# Helices against a reductase-like domain: questions at the interface

## The starting complex

The target is an NADPH-dependent FMN reductase-like domain-containing protein from Ochrophyta. The binder is a minibinder of 69 residues. Every structure and every binding outcome described here is computed by a prediction model; none is a laboratory measurement.

Target sequence: MMTSSLRALNRVRCMSTAAANLRDPVIGVISGSARSGSFNTTLAKAAGKMAEAKGATTMLINLGFDYALPLYSQDLEVDFPAAAVELKAKLASCDAWIIAGPEYNGFATPLLVNAITWSSRGDPPGEMYATFKGKTAAVIATSPGGLGGMRALNSYKELLMNLGTTCLPLSVAVGGAMKAFKEDGSLADSKMAGMLDGLITQLVHVARSEANREVACEILSTLKKAATAGEYGAVTAAT

Starting binder sequence: MPESLDESLDRLRELMDAIKKSSDPEERNRLLLEMVEVVEEHKDNPYAFWILVNVVLQFLKAAREKRKR

Structure prediction before any mutation:
Amino acid sequence: MMTSSLRALNRVRCMSTAAANLRDPVIGVISGSARSGSFNTTLAKAAGKMAEAKGATTMLINLGFDYALPLYSQDLEVDFPAAAVELKAKLASCDAWIIAGPEYNGFATPLLVNAITWSSRGDPPGEMYATFKGKTAAVIATSPGGLGGMRALNSYKELLMNLGTTCLPLSVAVGGAMKAFKEDGSLADSKMAGMLDGLITQLVHVARSEANREVACEILSTLKKAATAGEYGAVTAAT
Amino acid sequence: MPESLDESLDRLRELMDAIKKSSDPEERNRLLLEMVEVVEEHKDNPYAFWILVNVVLQFLKAAREKRKR
């Protein structure tokens, strides 16, 4: 027969085991450029390094080179392209995303729109947009011009929000891309670097909470059981 | 409508203060359950949820450290 003290020790052990299962967040670092030497790829990597400095693991998702996606057509869903399946799975595996989205004509690029569209398809009934719902993204841009791609950022945020993704409100658009980066790929301007660092700090915090949601829920369930069983004193007891 | 993060933080502080002042084990258990319920309201908001879980864990850690003395 398990005593009251033994049950309390088991609950403390369960919470300690759950806390040991905490993990670092995985952040997808998405470049939406198809050009070699793209400044948006450089910006994406700079943001990724900031995330790594804050304890995240990053995964580069280079849409222009890593995935040969046909133009989306509903007719192609009968036999989903392997690249679309792979991209969707990669996006789903991340706890959050950094998206460096170039500007074409003041708007989102065809490459990114097509990749996101493919990744939004193929979900079972009742699970529409499963890859995107509940995900959080930071959207950033750079360009040679003074606006740094600012005009396109809202189009990416609108697209993602229509799919149920939360976009962090601070947007970073880095102008003068030809002079914006040091040789190591970091931002040269300390004010712009500080703005990006603040955005990435916020993203990593959200990503960490998402990465550990199940562990946090398990901890709360254990506390609820302890409170219901009259075990507060045991949960706060010295071990 | 769920409470805001700030409202839930204030409510958690009130519950924590009540637990600190209580000498009744049954009251402390009831107050802990209320704290859990406040946090559970935010399960669908990853940012708020993680903050609130950590607040409760730090409170319990502090209570455990105090009893060691």

In the modelled starting complex, the binder lays its helices 2 and 3 against helices near the end of the target chain. Binder Val36, Val39, Phe49 and Val53 meet a greasy strip that includes target Ala216 and Leu220. Binder Glu40 forms a salt bridge with target Lys224. At one end, binder Leu32 and Asn29 sit by target Ala227 and Tyr232; at the other, binder Trp50 rests near target Ser209 and Asn212. This design is the first incumbent, the running best against which each change is judged.

## The head of helix 3 and the face of helix 2

Q: Trial 1 makes the change P46E at the start of binder helix 3. Does a charged side chain suit this spot?

A: No, there is a large predicted loss, and the starting design stays the incumbent. Pro46 rests on target Arg213, and its backbone hydrogen-bonds to target Ser209. With Glu46 the model settles on no reliable placement, so there are no new contacts to read. A longer, charged side chain may simply fit poorly where a compact, nonpolar one sat.

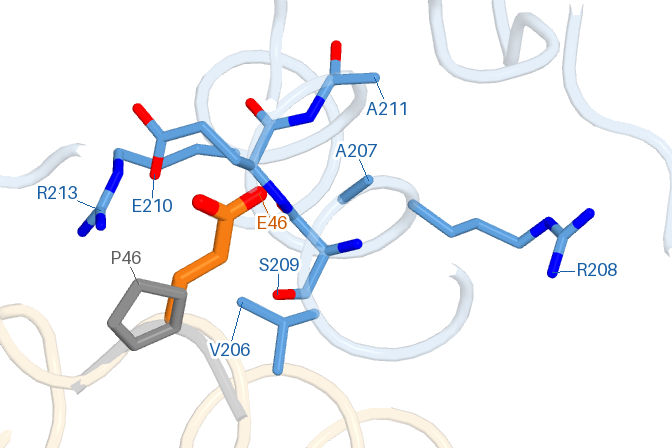
P46E laid onto the earlier design's pose, with the old side chain in gray, the new one in orange and target residues, including Ser209 and Arg213, in blue. Here and below, any dashes link polar atoms that lie close in one sampled model; the text follows the consensus of the predictions, so the two can differ.

Q: Trial 2 turns to binder helix 2 with R28V. Can a small, nonpolar residue replace the arginine?

A: The variant is predicted to bind more weakly, so the incumbent stands. Arg28 lies against target Tyr232 in the starting design. The model gives Val28 no dependable position. One plausible reason is size: valine is much shorter and may not reach the tyrosine.

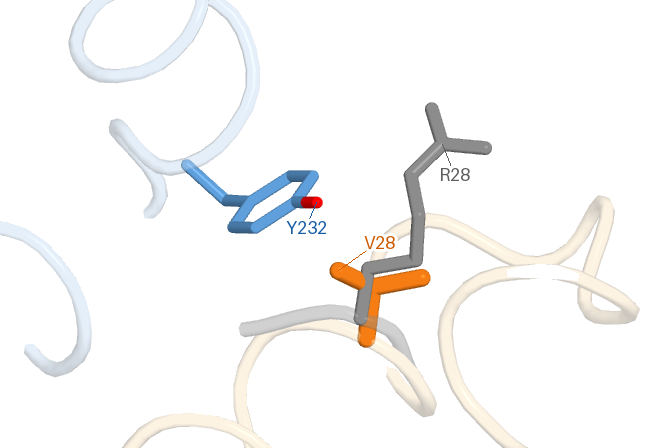
R28V laid onto the earlier design's pose, beside target Tyr232.

Q: Trial 3 changes the neighboring residue, N29H. Will histidine do asparagine's work?

A: This change is predicted to weaken binding by a wide margin, and it is not kept. The Asn29 side chain hydrogen-bonds to the backbone of target Gly230, Glu231 and Tyr232, and also touches Ala227. No trustworthy pose emerges for His29. Its bulkier ring may be hard to fit where a compact polar group sat.

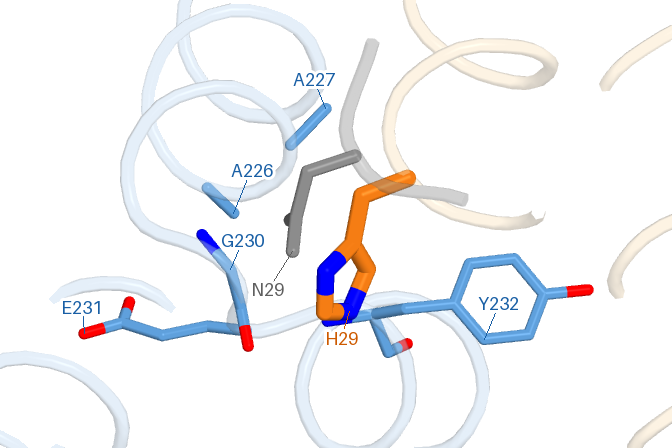
N29H near target Ala227, Gly230, Glu231 and Tyr232.

Q: Trial 4 trims a side chain in the middle of helix 2, L33V. What does a smaller nonpolar residue do here?

A: The modelled interaction gets stronger, and L33V becomes part of the new incumbent. Leu33 touches only target Lys224, whereas Val33 touches both Lys224 and Ala227. Nearby, binder Glu37 now forms a salt bridge with Lys224, although Asn29 and Arg67 each lose a hydrogen bond. The smaller side chain may allow a closer fit, with the added charge pairing helping.

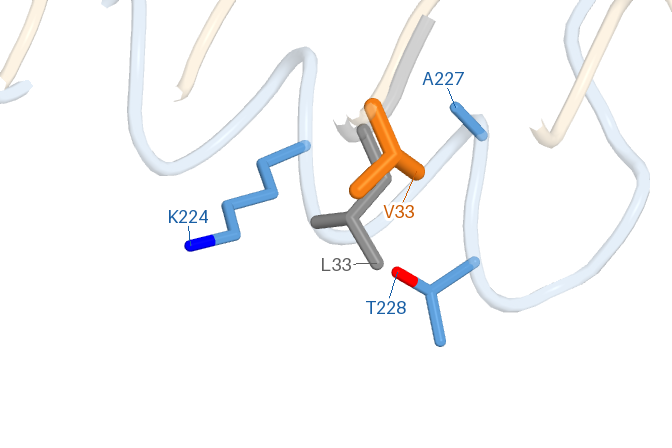
L33V beside target Lys224, Ala227 and Thr228.

## The middle of helix 3 and the start of helix 2

Q: Trial 5 makes the change F49M on helix 3. Is a flexible nonpolar chain as good as an aromatic ring?

A: Not by this prediction: binding is weaker, and the incumbent is unchanged. Met49 still touches target Ala216, Cys217 and Leu220, just as Phe49 does, so its own contacts do not explain the loss. Elsewhere, Val33 and Glu37 stop resting on Lys224, though Glu37 is not reported to lose its salt bridge. The missing aromatic ring may matter.

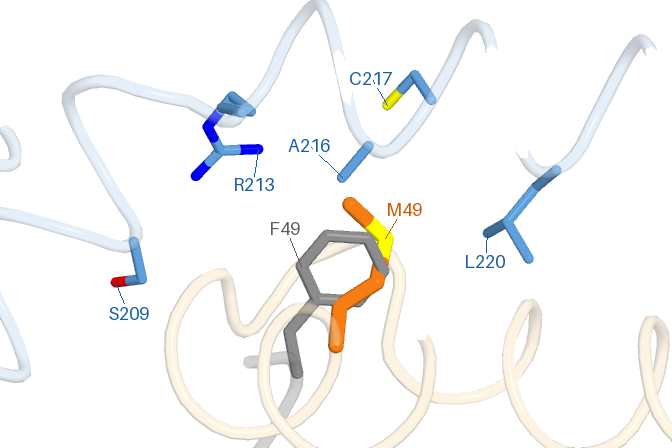
F49M among target Ser209, Arg213, Ala216, Cys217 and Leu220.

Q: Trial 6 combines two changes, P25E at the start of helix 2 and V53F in the middle of helix 3. What does the pair do?

A: Together they bring a predicted gain, and both are carried forward. Pro25 has no lasting contact with the target; the Glu25 side chain hydrogen-bonds to the backbone of target Ala234 and touches Gly233. Val53 meets only Ala216, while Phe53 also covers Ile219 and Leu220. The larger ring probably buries more nonpolar surface, but this trial alone cannot divide the credit.

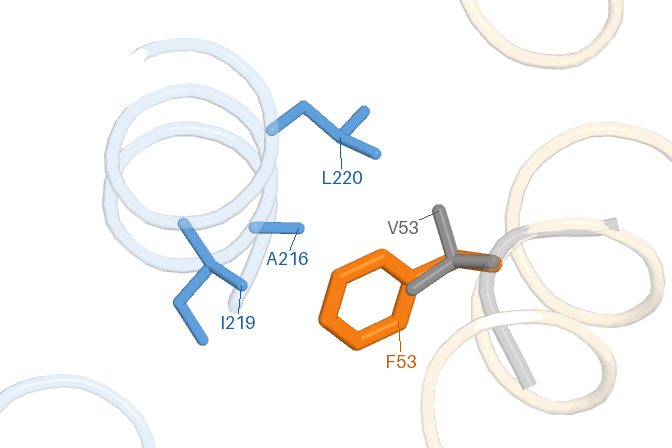
V53F against target Ala216, Ile219 and Leu220.

Q: Trial 7 moves along the same helix with L57M. Does methionine make better use of this position?

A: Yes, the variant is predicted to bind more tightly and becomes the incumbent. Leu57 only grazes target Leu22, whereas Met57 settles against target Ile219. Binder Phe49 also gains a contact with Arg213. Methionine's longer nonpolar chain may help it reach the isoleucine.

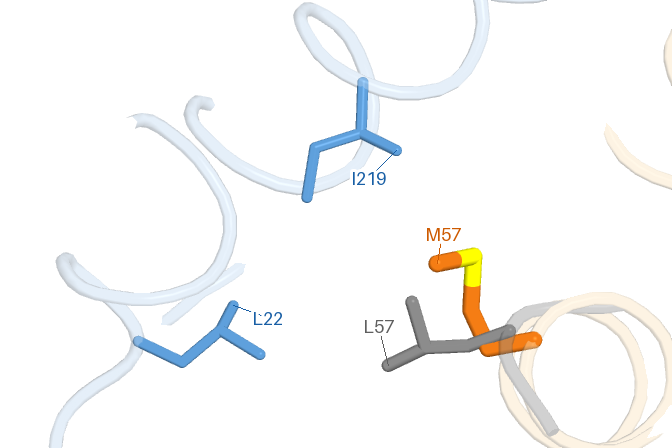
L57M near target Leu22 and Ile219.

## Helix 2 again, and the outer side of helix 3

Q: Trial 8 returns to position 28 with R28Q. What if the side chain stays polar but loses its charge?

A: Predicted binding is essentially unchanged, so the incumbent keeps Arg28. In this incumbent, Arg28 has no stable contact with the target, while Gln28 rests on Tyr232. Asn29 and Arg64 also pick up hydrogen bonds to target backbone. These apparent additions bring no predicted benefit, and the contacts do not show why.

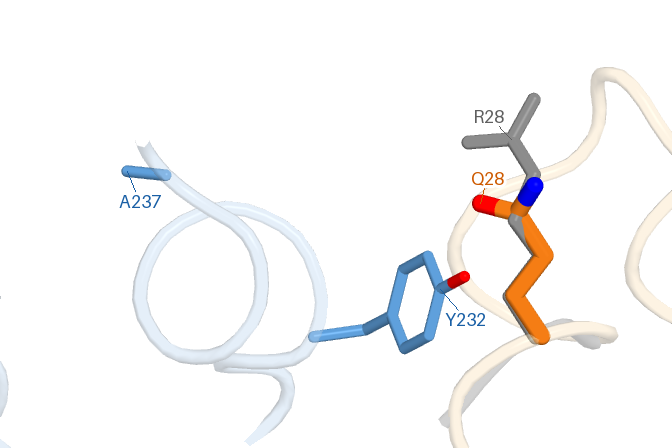
R28Q near target Tyr232 and Ala237.

Q: Trial 9 makes a very small change on helix 3, A48S. Does adding a hydroxyl matter?

A: The prediction shows no meaningful difference, and the incumbent remains. Neither Ala48 nor Ser48 keeps a contact with the target. That fits the flat result: a small polar addition away from the interface has little to act on.

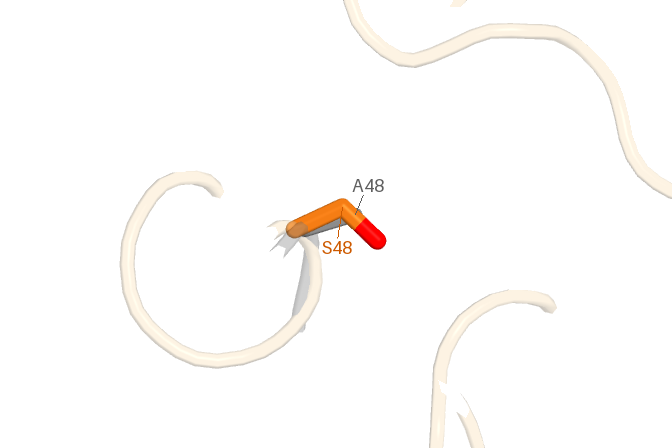
A48S, with no target residue close enough to be drawn.

Q: Trial 10 pairs N29S with V36I, both on helix 2. Can these two positions accept close relatives?

A: The modelled interaction holds level, and neither change is adopted. Asn29 hydrogen-bonds to the backbone of target Gly233; Ser29 instead bonds to the backbone of Gly230, Glu231 and Tyr232, while still touching Ala227 and Gly230. Ile36 keeps Val36's contacts with Leu220 and Lys224 and adds Leu223. Both replacements preserve the general character of the originals, small and polar or nonpolar, which may be why little changes.

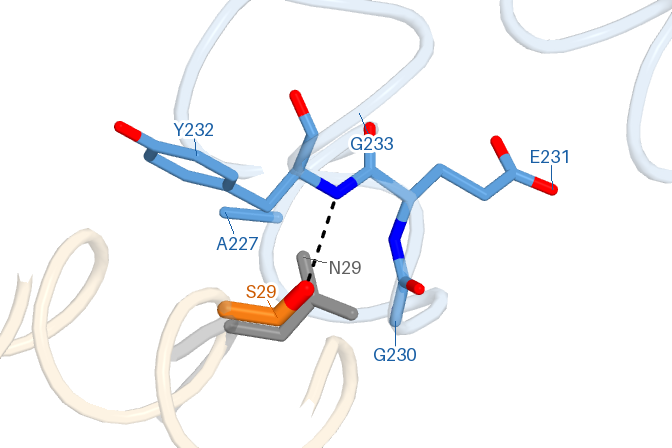
N29S beside target Ala227, Gly230, Glu231, Tyr232 and Gly233.

## Along helix 3

Q: Trial 11 reverses one earlier change with F53V. How much does the ring at position 53 matter?

A: A great deal, by this prediction: binding is far weaker, and Phe53 stays. Phe53 covers target Ala216, Ile219 and Leu220, but Val53 reaches only Ala216. Phe49 also loses its contact with Arg213. Tested alone, this change supports the inference that a large nonpolar side chain is needed here.

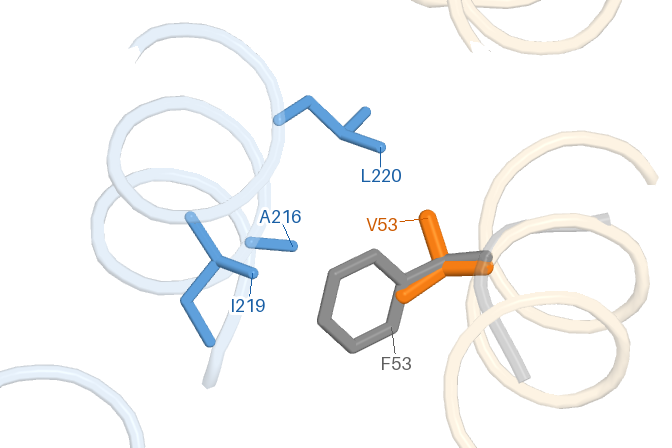
F53V facing target Ala216, Ile219 and Leu220.

Q: Trial 12 places a charge farther along the helix, A63E. Does it find a useful partner?

A: It finds one, yet predicted binding stays about the same and the incumbent is retained. Ala63 merely brushes target Thr236. Glu63 rests on Thr236 and hydrogen-bonds to Tyr232. The contacts alone do not explain why this brings no gain; perhaps the cost of burying a charge offsets it.

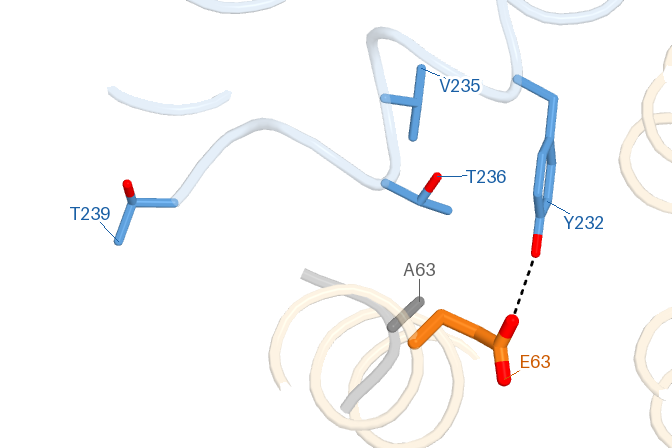
A63E near target Tyr232, Val235, Thr236 and Thr239.

Q: Trial 13 shortens two nonpolar side chains at once, F49L and L60A. Can helix 3 spare that bulk?

A: The pair is predicted to weaken binding, so it is set aside. Leu49 keeps only Arg213 from Phe49's contacts, losing Ala216, Cys217 and Leu220. Ala60 loses Leu60's contacts with Leu223 and Tyr232. Reduced nonpolar coverage is a likely reason, although the two changes cannot be separated here.

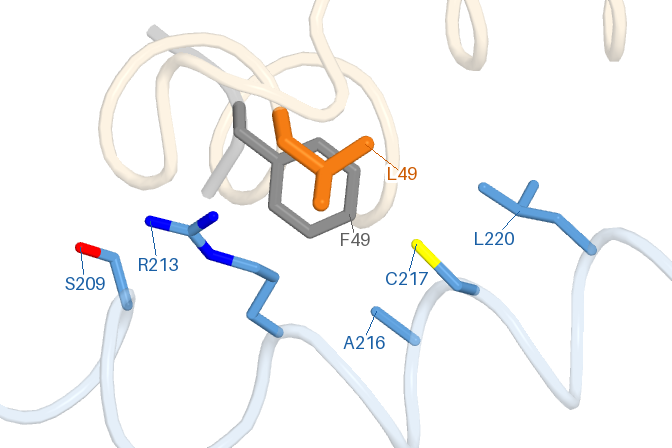
F49L among target Ser209, Arg213, Ala216, Cys217 and Leu220.

Q: Trial 14 takes a little bulk from position 51 with I51V. Is the difference felt?

A: Hardly: the model predicts no real change, and Ile51 remains. Ile51 rests on target His205, which Val51 only just reaches. Phe49 also lets go of Arg213. This contact with His205 may contribute little.

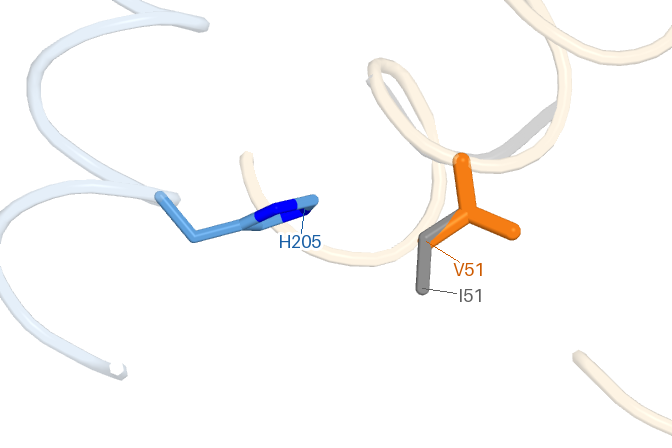
I51V beside target His205.

## The face of helix 2 once more

Q: Trial 15 tests V36I by itself. Does slightly more nonpolar bulk help?

A: Predicted binding neither improves nor declines, and the incumbent keeps Val36. Ile36 retains contact with target Leu220 and Lys224 and adds Leu223. The two side chains are alike in character, so the extra contact may be worth little.

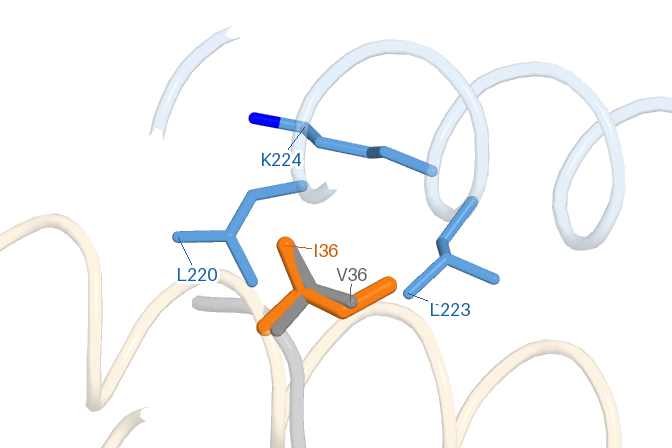
V36I against target Leu220, Leu223 and Lys224.

Q: Trial 16 makes two larger changes to the same face, V33Q and V36W. Will it accept a polar group and a big ring together?

A: The result is a severe predicted loss, and the incumbent survives. Val33 touches target Lys224 and Ala227, and Val36 touches Leu220 and Lys224. Neither replacement has a placement the model can trust. Gln33 brings polarity to a nonpolar position and Trp36 brings much more bulk; either could be at fault, and this trial cannot say which.

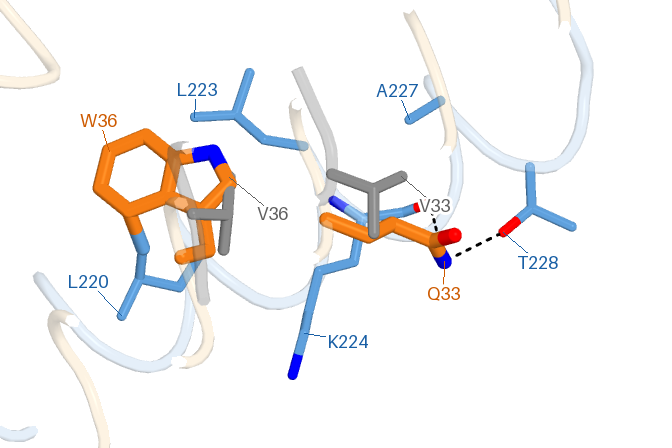
V33Q and V36W near target Leu220, Leu223, Lys224, Ala227 and Thr228.

Q: Trial 17 tries R28I at the edge of helix 2. Does a nonpolar residue do harm here now?

A: No shift in predicted binding appears, and Arg28 is kept. Neither Arg28 nor Ile28 holds a lasting contact with the target in this setting. With no contact to lose, a neutral result is unsurprising.

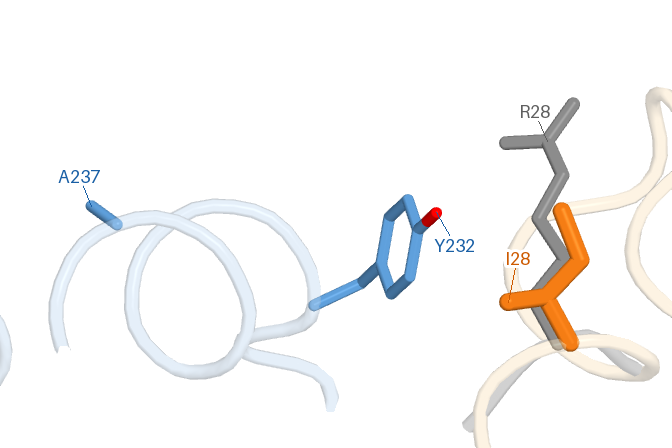
R28I near target Tyr232 and Ala237.

## What this target wants from a binder

The best design overall is the incumbent from trial 7, carrying P25E, L33V, V53F and L57M. Its predicted binding is far stronger than that of the starting design.

Final binder sequence: MPESLDESLDRLRELMDAIKKSSDEEERNRLLVEMVEVVEEHKDNPYAFWILFNVVMQFLKAAREKRKR

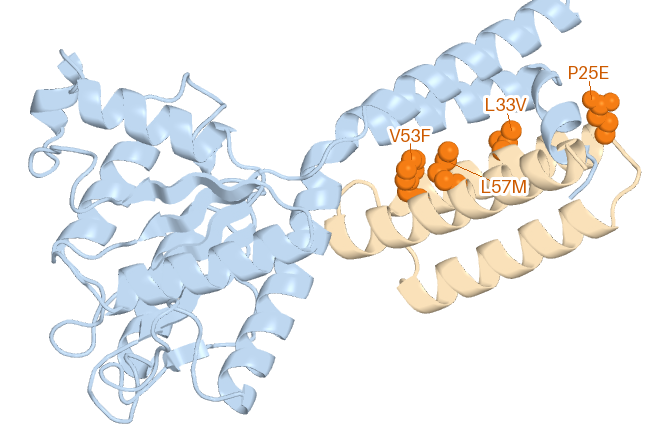
The whole final complex, with the target in pale blue, the binder in pale orange and the side chains that differ from the start as orange spheres.

The predictions favor a nonpolar ridge on helix 3, set against target Ala216, Ile219 and Leu220. Position 53 wants a large aromatic side chain, and shrinking it to valine is costly. Position 49 also favors phenylalanine: methionine alone weakens predicted binding, as does leucine when paired with L60A. Methionine suits position 57. Leu60 touches Leu223 and Tyr232, but its own importance remains untested.

On helix 2, position 33 favors a small nonpolar valine over leucine. Position 36 accepts valine or isoleucine equally. Polarity at 33 and great bulk at 36 are best avoided together, though their separate effects are unknown. Glu37 and Glu40 answer the positive charge of target Lys224 and look worth keeping, although neither is varied here.

Near the target's exposed backbone around Gly230 to Ala234, compact polar side chains fit best. Asparagine works at position 29, serine appears tolerated alongside V36I, and histidine is poorly predicted. Glu25 makes a promising hydrogen bond there, but its share of the gain is unproven. At the head of helix 3, the predictions favor keeping Pro46 and avoiding glutamate.

Other positions are more forgiving. Position 28 tolerates glutamine or isoleucine in the later design, although valine weakens the starting one. Small changes at 48 and 51, and even a glutamate at 63, make little predicted difference. Extra contacts, then, do not guarantee stronger predicted binding; filling the nonpolar ridge well appears to matter more.